# Reading a minibinder's interface, mutation by mutation

The target, a YCII-related domain-containing protein from Chitinophaga terrae: MGPVDYNSLHHAMVFFERLKENDKRREAFYSCLEQRGKVCLRGNAQNNACEFILFFVSDHSELWELIEQDPGIQSGYCRLTDAYPVLLTATRQTASPSAIK

The starting 93-residue minibinder: SGVDFREFMRELADARIKLLRAQEEGASDEKIAEAKREMYAVLGKHYSKVASEEERRRLIRAVMDSREEVRKLTAGELERRKPELVRKYAAIQ

Predicted starting complex, target first:
Amino acid sequence: MGPVDYNSLHHAMVFFERLKENDKRREAFYSCLEQRGKVCLRGNAQNNACEFILFFVSDHSELWELIEQDPGIQSGYCRLTDAYPVLLTATRQTASPSAIK
Amino acid sequence: SGVDFREFMRELADARIKLLRAQEEGASDEKIAEAKREMYAVLGKHYSKVASEEERRRLIRAVMDSREEVRKLTAGELERRKPELVRKYAAIQ
């Protein structure tokens, strides 16, 4: 088995603070990135003030490209608060005993 | 080790000036895209050198705060203020 390149920037967790309501251009931007496989998931804090996005990118330059192209960043409707590479680890599932009759 | 913030902010300012100038002059889409790629490369290069959480947060603050200030400037204004802005944002806590 070849080495898994854990040191490549494949996944990065990015956090935004929302300063104004969503821009419709921003939703289209992220929908496109999801379809292209560049965004794996998005989430918000329940108060809708903080957003987090898991990116799938090839390097730090691409990560910054996507951040800088974000319409919310361009318009000032949101602000980047953190971004860092992450290593995704599959959760090992312990099979529950279950009887199938 | 870590980020040279003065060098970083100088390189970022130069890239931002180039992009603003291209936009103001109505350069081709290709030229504007090239200027953007150069800016992303500066960001990526220095971000890859981050050695601590404190350095990471400082870098992000410097980028975002300087970006907000540059948003309201022309390329000429940014070029004139470059030494001041580089000192200011390289020293950000």
């Amino acid at each position: 088995m070849g080495p898994v390149d854990y040191n490549s920037l494949h996944h990065a967790m990015v956090f935004f603070e929302r300063l104004k309501e969503n821009d419709k251009r921003r939703e289209a931007f992220y929908s496109c990135l999801e379809q292209r496989g560049k965004v794996c998931l998005r989430g918000n804090a329940q108060n809708n003030a903080c957003e987090f996005i898991l990116f799938f990118v090839s390097d730090h330059s691409e990560l910054w490209e996507l951040i800088e192209q974000d319409p919310g960043i361009q318009s000032g409707y949101c602000r980047l608060t953190d971004a860092y590479p992450v290593l995704l680890t599959a959760t090992r599932q312990t099979a529950s005993p279950s009887a199938i009759k | 080790s870590g980020v040279d913030f003065r060098e970083f902010m100088r390189e970022l300012a130069d890239a931002r000036i180039k992009l603003l100038r291209a936009q103001e002059e109505g350069a081709s889409d290709e030229k504007i895209a090239e200027a953007k790629r150069e800016m992303y490369a500066v960001l990526g290069k220095h971000y890859s050198k981050v050695a601590s959480e404190e350095e990471r947060r400082r870098l992000i603050r410097a980028v975002m705060d300087s970006r907000e200030e540059v948003r309201k400037l022309t390329a000429g204004e940014l070029e004139r203020r470059k030494p001041e802005l580089v000192r200011k944002y390289a020293a950000i806590q």

The target site combines helical residues, including H60, W64, E68 and I73, with strand residues L80 to Y84. The binder meets it with helices 2 and 3. All structures and binding outcomes here are computed, not measured.

Mutations always belong to the binder. Each candidate is compared with the baseline, the best design so far.

## 1. S48N

Q: S48, on helix 2, rests against target H60. Would you expect S48N to help engagement?

A: No, it is predicted to hinder it. Asparagine hydrogen-bonds to target H60, but binder Y47 loses its bond to the target's Y84 backbone, apparently a poor exchange.

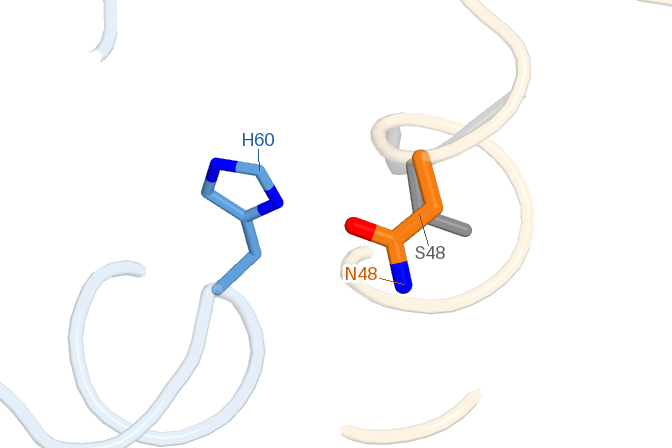
S48N beside target H60, with the old side chain gray, the new orange and the target blue. Dashes in these pictures mark polar contacts in a single prediction; the text follows the consensus of the predictions, so the two can differ.

## 2. Y47L/M64W

Q: Y47 touches target H60 and W64 and hydrogen-bonds to the A83 and Y84 backbone; M64 touches target I73 and L80. Does Y47L/M64W bind more tightly?

A: No, predicted binding is far weaker. No reliable arrangement emerges. Removing the hydroxyl, adding bulk at 64, or both could be responsible.

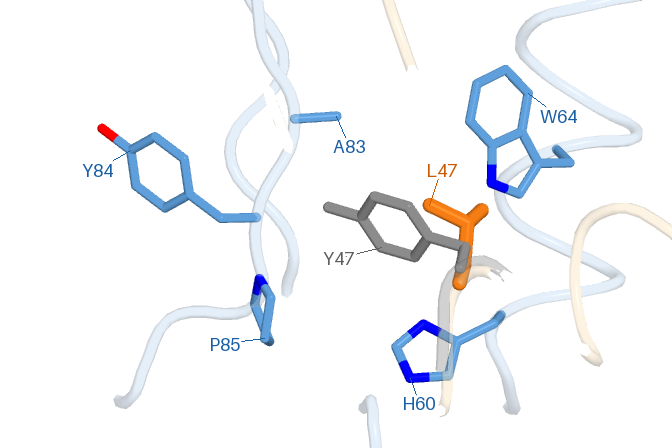
Y47L, overlaid on the baseline pose, near target H60, W64, A83 and Y84.

## 3. A41R

Q: A41, on helix 2, grazes target S61. Is binding preserved, improved or reduced following A41R?

A: Improved, in the prediction, and A41R enters the baseline. Arginine also only grazes S61, so the contacts do not explain the gain.

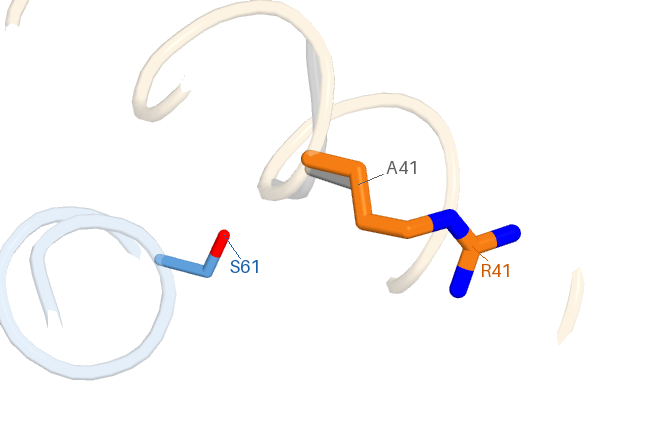
A41R beside target S61.

## 4. L59V/R71K

Q: On helix 3, L59 lies against target W64, and R71 hydrogen-bonds to the target's Q74 backbone. Does L59V/R71K make the binder stickier?

A: Yes, it is modelled as stickier, and both mutations are kept. Neither new residue holds a target contact, and binder Y47 and I60 lose touch with target Y84 and A83, respectively. The gain is unexplained.

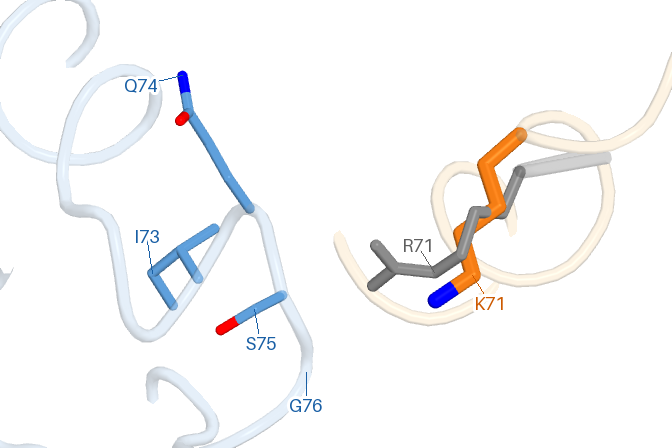
R71K near target I73, Q74, S75 and G76.

## 5. L43K/Y47H/D65E/E69L

Q: L43 touches target W64; Y47 meets target H60, W64 and the A83 backbone. Binder D65 and E69 now make no lasting contact. Is L43K/Y47H/D65E/E69L less sticky?

A: No, it is predicted to be stickier and becomes the baseline. K43 keeps target W64 and adds a salt bridge to E68. H47 retains the tyrosine's contacts, packs against target A83 and hydrogen-bonds to W64. Binder Y40 and I60 also reach W64, while R67 releases target E68 and I73. Closer enclosure of the tryptophan may help, though no mutation is isolated.

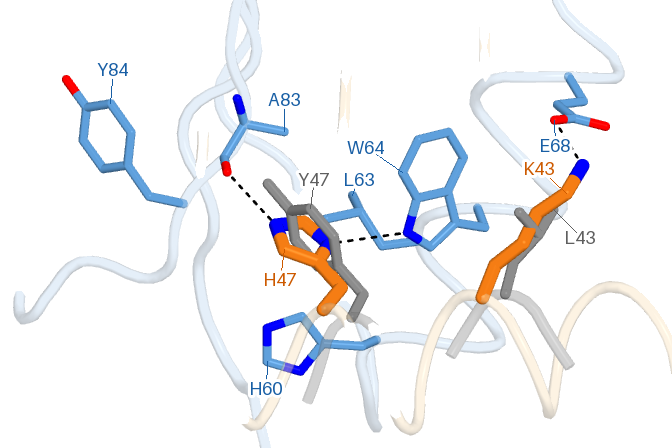
Y47H and L43K around target H60, W64, E68 and A83.

## 6. S66F

Q: S66, on helix 3, has no regular target partner. Does S66F improve, impair or maintain binding?

A: It is expected to impair it. Phenylalanine finds no partner either, and binder I60 and M64 lose some packing, suggesting an indirect disturbance.

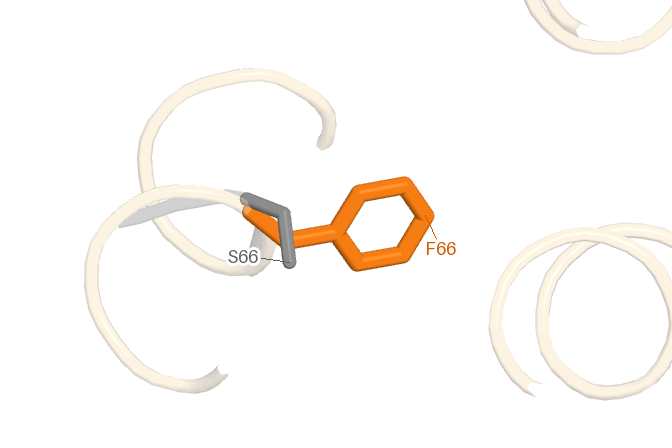
S66F, with no target residue close enough to draw.

## 7. V63F

Q: V63, on helix 3, sits against target W64. Should V63F help engagement?

A: No, it is predicted to hinder it severely. The binder has no dependable placement, perhaps because a ring is too bulky for valine's niche.

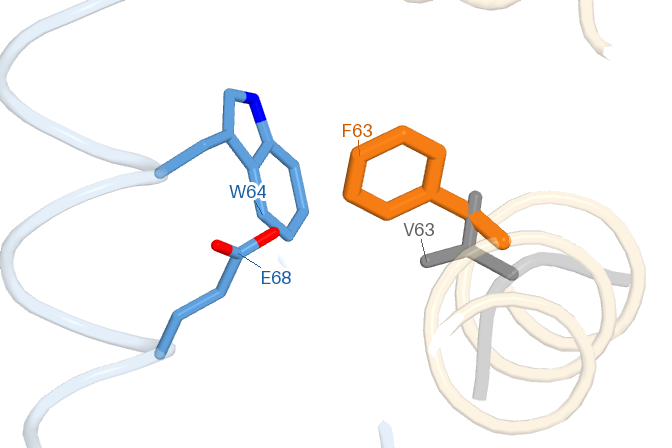
V63F near target W64 and E68.

## 8. Y40E/R57H/I60K/R67N

Q: Y40 contacts target S61, W64, E65 and E68, and R57 pairs with target D82. I60 covers target W64, L80, D82 and A83, while R67 skims the site. Does Y40E/R57H/I60K/R67N bind more tightly?

A: No, computed binding is much weaker. The pose becomes uncertain. An acid beside glutamates and a charge in a largely nonpolar patch are both plausible causes.

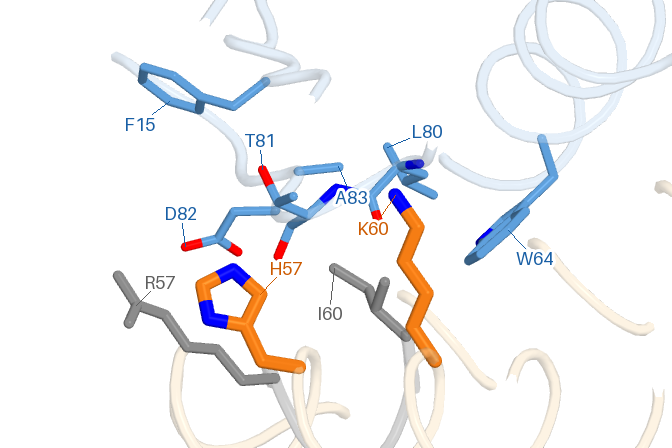
I60K and R57H, overlaid on the baseline pose, near target W64, L80 and D82.

## 9. D14E/K43L/H47W/K88E

Q: K43 bridges to target E68, and H47 hydrogen-bonds to target W64 and A83. Binder D14 and K88 lack steady contacts. Does D14E/K43L/H47W/K88E preserve, improve or reduce binding?

A: It greatly reduces predicted binding. L43 and W47 still pack against target W64, but the salt bridge and hydrogen bonds vanish. Packing alone seems a poor substitute.

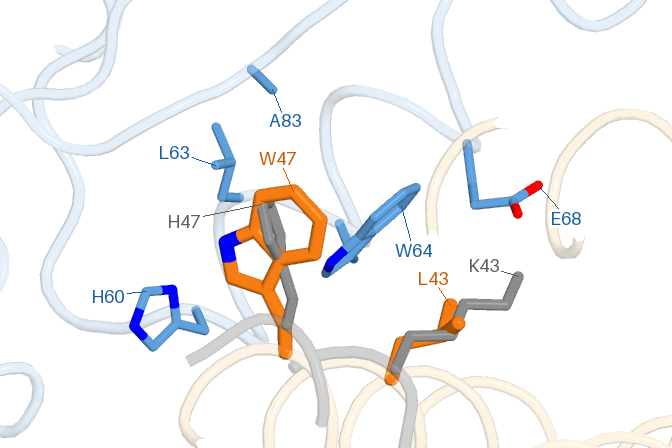
H47W and K43L near target H60, W64, E68 and A83.

## 10. R57D

Q: R57, on helix 3, forms a salt bridge with target D82. Does R57D make the binder stickier?

A: No, it is modelled as far less sticky. The new aspartate sits close to D82, probably turning attraction into repulsion.

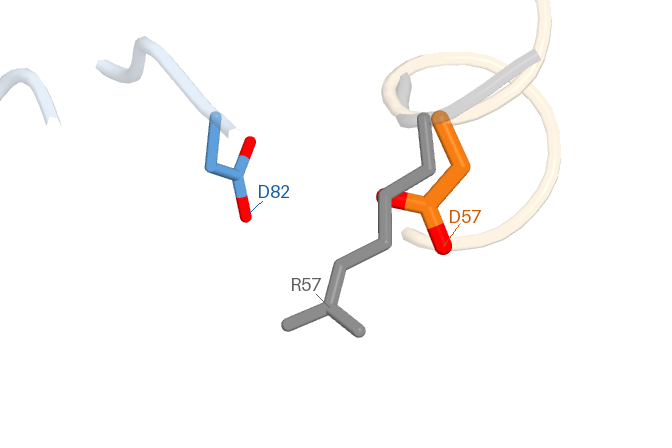
R57D beside target D82.

## 11. H47T/R56L/R57Y/I60Q

Q: H47 and I60 both touch target W64 and A83; R56 and R57 pair with target D82. Is H47T/R56L/R57Y/I60Q less sticky?

A: Yes, far less, by prediction. No convincing complex forms. Losing the positive charges while making position 60 polar could undermine the hold on the strand.

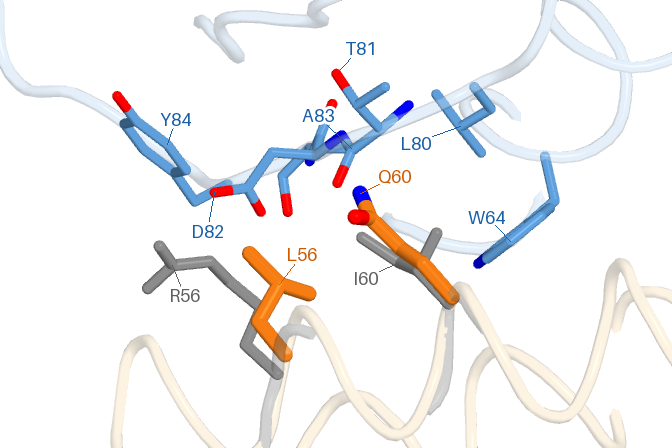
I60Q and R56L, overlaid on the baseline pose, near target W64, L80, D82 and Y84.

## 12. H47M/R56D/I60T/M64I

Q: H47, I60 and M64 adjoin target W64, and R56 pairs with target D82. What is your estimate for H47M/R56D/I60T/M64I?

A: Binding is expected to suffer badly. The placement is unresolved, but an acid near D82 and altered packing around W64 are reasonable suspects.

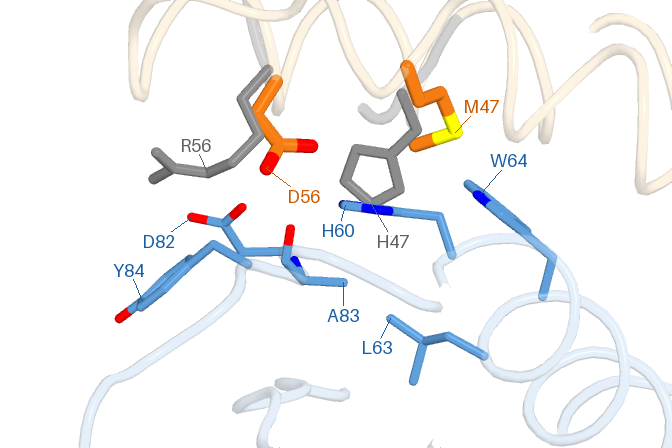
H47M and R56D, overlaid on the baseline pose, near target H60, W64 and D82.

## 13. K43Q/R56S

Q: K43 contacts target W64 and E68; R56 contacts target D82 and Y84. Would you expect K43Q/R56S to help engagement?

A: No, predicted engagement is about the same, so the baseline stands. Q43 keeps target W64 and hydrogen-bonds to E68. S56 only brushes target A83, but binder E53 and R57 pick up target Y84, which may compensate.

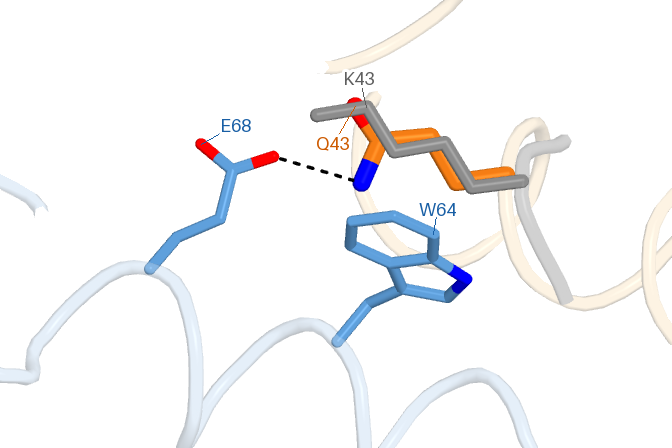
K43Q beside target W64 and E68.

## 14. H47F/V63F

Q: H47 hydrogen-bonds to target W64 and A83, and V63 leans on that same tryptophan. Does H47F/V63F bind more tightly?

A: No, modelled binding is far weaker. Both rings touch W64, but position 47 loses its hydrogen bonds, and binder Y40 and M64 lose the tryptophan. V63F fares badly alone, so the share due to H47F is unclear.

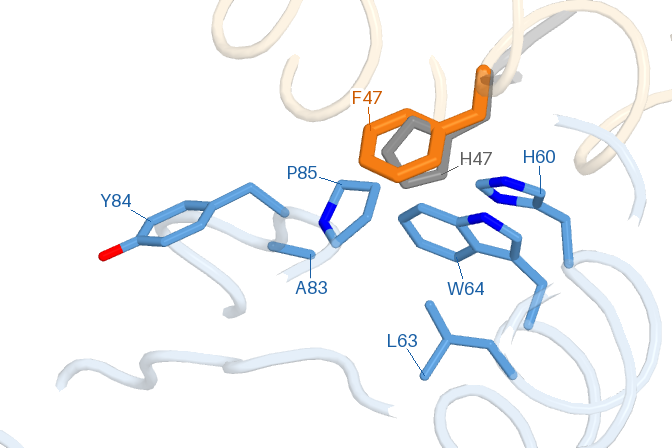
H47F near target H60, W64, A83 and P85.

## 15. K43Y

Q: K43 lies along target W64 and pairs with E68. Is binding preserved, improved or reduced following K43Y?

A: Sharply reduced, in the prediction. No trustworthy pose remains. Since leucine and glutamine both fit here in other designs, the rigid ring seems a likelier cause than lost charge alone.

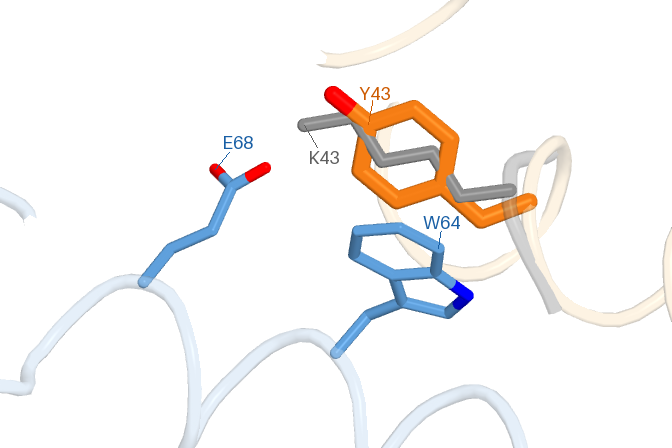
K43Y, overlaid on the baseline pose, beside target W64 and E68.

## 16. Y40F/H47Q/R56G/R67H

Q: Y40 and H47 flank target W64, R56 pairs with target D82, and R67 makes only glancing contact. Does Y40F/H47Q/R56G/R67H make the binder stickier?

A: No, it is computed to be much less sticky. Without a settled pose the cause is uncertain, though several interface residues change and glycine may loosen helix 3.

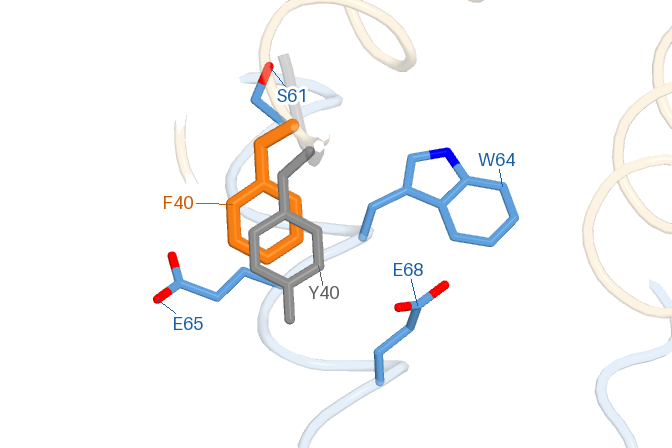
Y40F, overlaid on the baseline pose, near target S61, W64, E65 and E68.

## 17. R41K/I60L

Q: R41 brushes target S61; I60 nestles among target W64, L80, D82 and A83. Is R41K/I60L less sticky?

A: Yes, the predicted loss is large. K41 still brushes S61, but L60 misses target L80, and binder R57 loses its salt bridge. Isoleucine's branching may matter, although R41K could contribute.

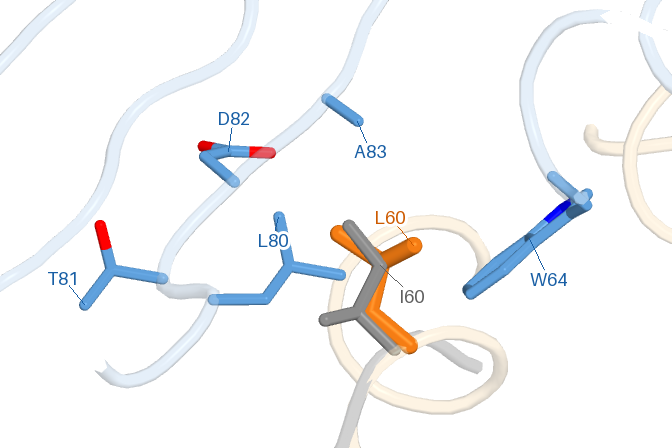
I60L among target W64, L80, D82 and A83.

## 18. R56E/R67Y

Q: R56 meets target D82 and Y84; R67 skims target E68, I73 and Q74. Does R56E/R67Y improve, impair or maintain binding?

A: It is expected to impair it greatly. E56 touches only target A83, Y67 has no stable partner, and binder H47 loses A83. Given that serine is tolerated at 56 alongside K43Q, negative charge near D82 is a plausible culprit.

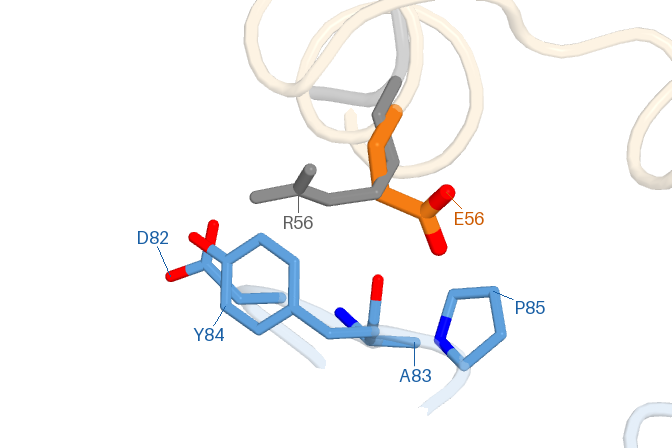
R56E near target D82, A83 and Y84.

## 19. R6E

Q: R6, on helix 1, makes no sustained target contact. Would you expect R6E to help engagement?

A: No, predicted engagement is essentially unchanged, and the baseline stays. Glutamate also finds no partner, presumably why this charge reversal matters little.

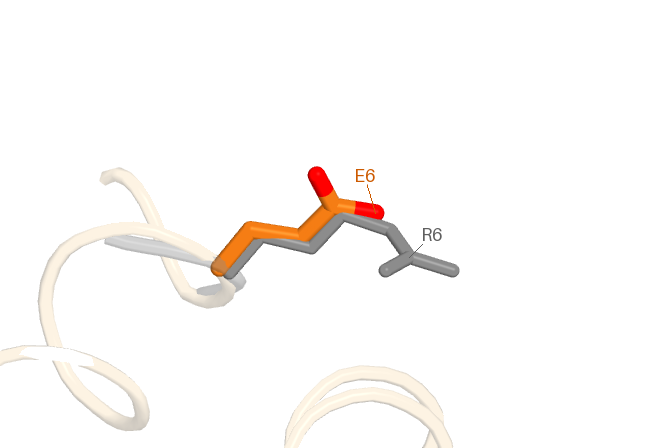
R6E, with no target residue close enough to draw.

## What this target wants

The best design is A41R/L43K/Y47H/L59V/D65E/E69L/R71K: SGVDFREFMRELADARIKLLRAQEEGASDEKIAEAKREMYRVKGKHHSKVASEEERRRVIRAVMESRELVKKLTAGELERRKPELVRKYAAIQ

It is predicted to bind far better than the start, with a confidently modelled interface.

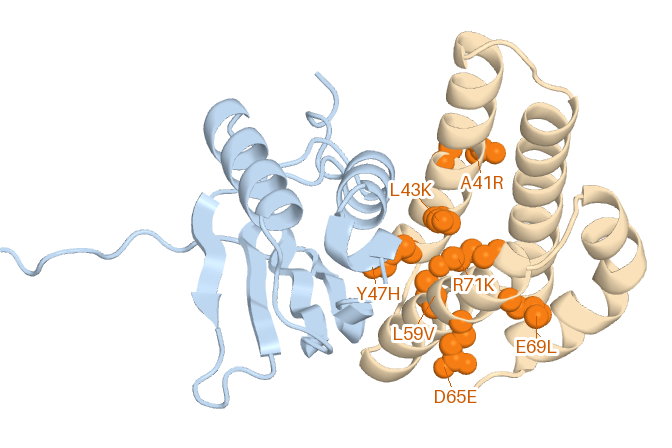
The final complex, target pale blue and binder pale orange, with mutated side chains as orange spheres.

The predictions favor surrounding target W64 with binder Y40, K43, H47, I60, V63 and M64. On helix 2, they favor keeping tyrosine at 40, a flexible polar chain at 43 that reaches target E68, a hydrogen-bonding ring at 47 and small serine at 48. On helix 3, they favor isoleucine at 60, compact valine at 63 and methionine at 64, with positive charge facing target D82, especially from 57. The preferences at 40, 47, 60 and 64 rest on combined mutations and are less certain.

They disfavor acids at 56 or 57, aromatic bulk at 43, 63 or 66, and combinations that make 60 polar or strip the hydrogen bonds from 47.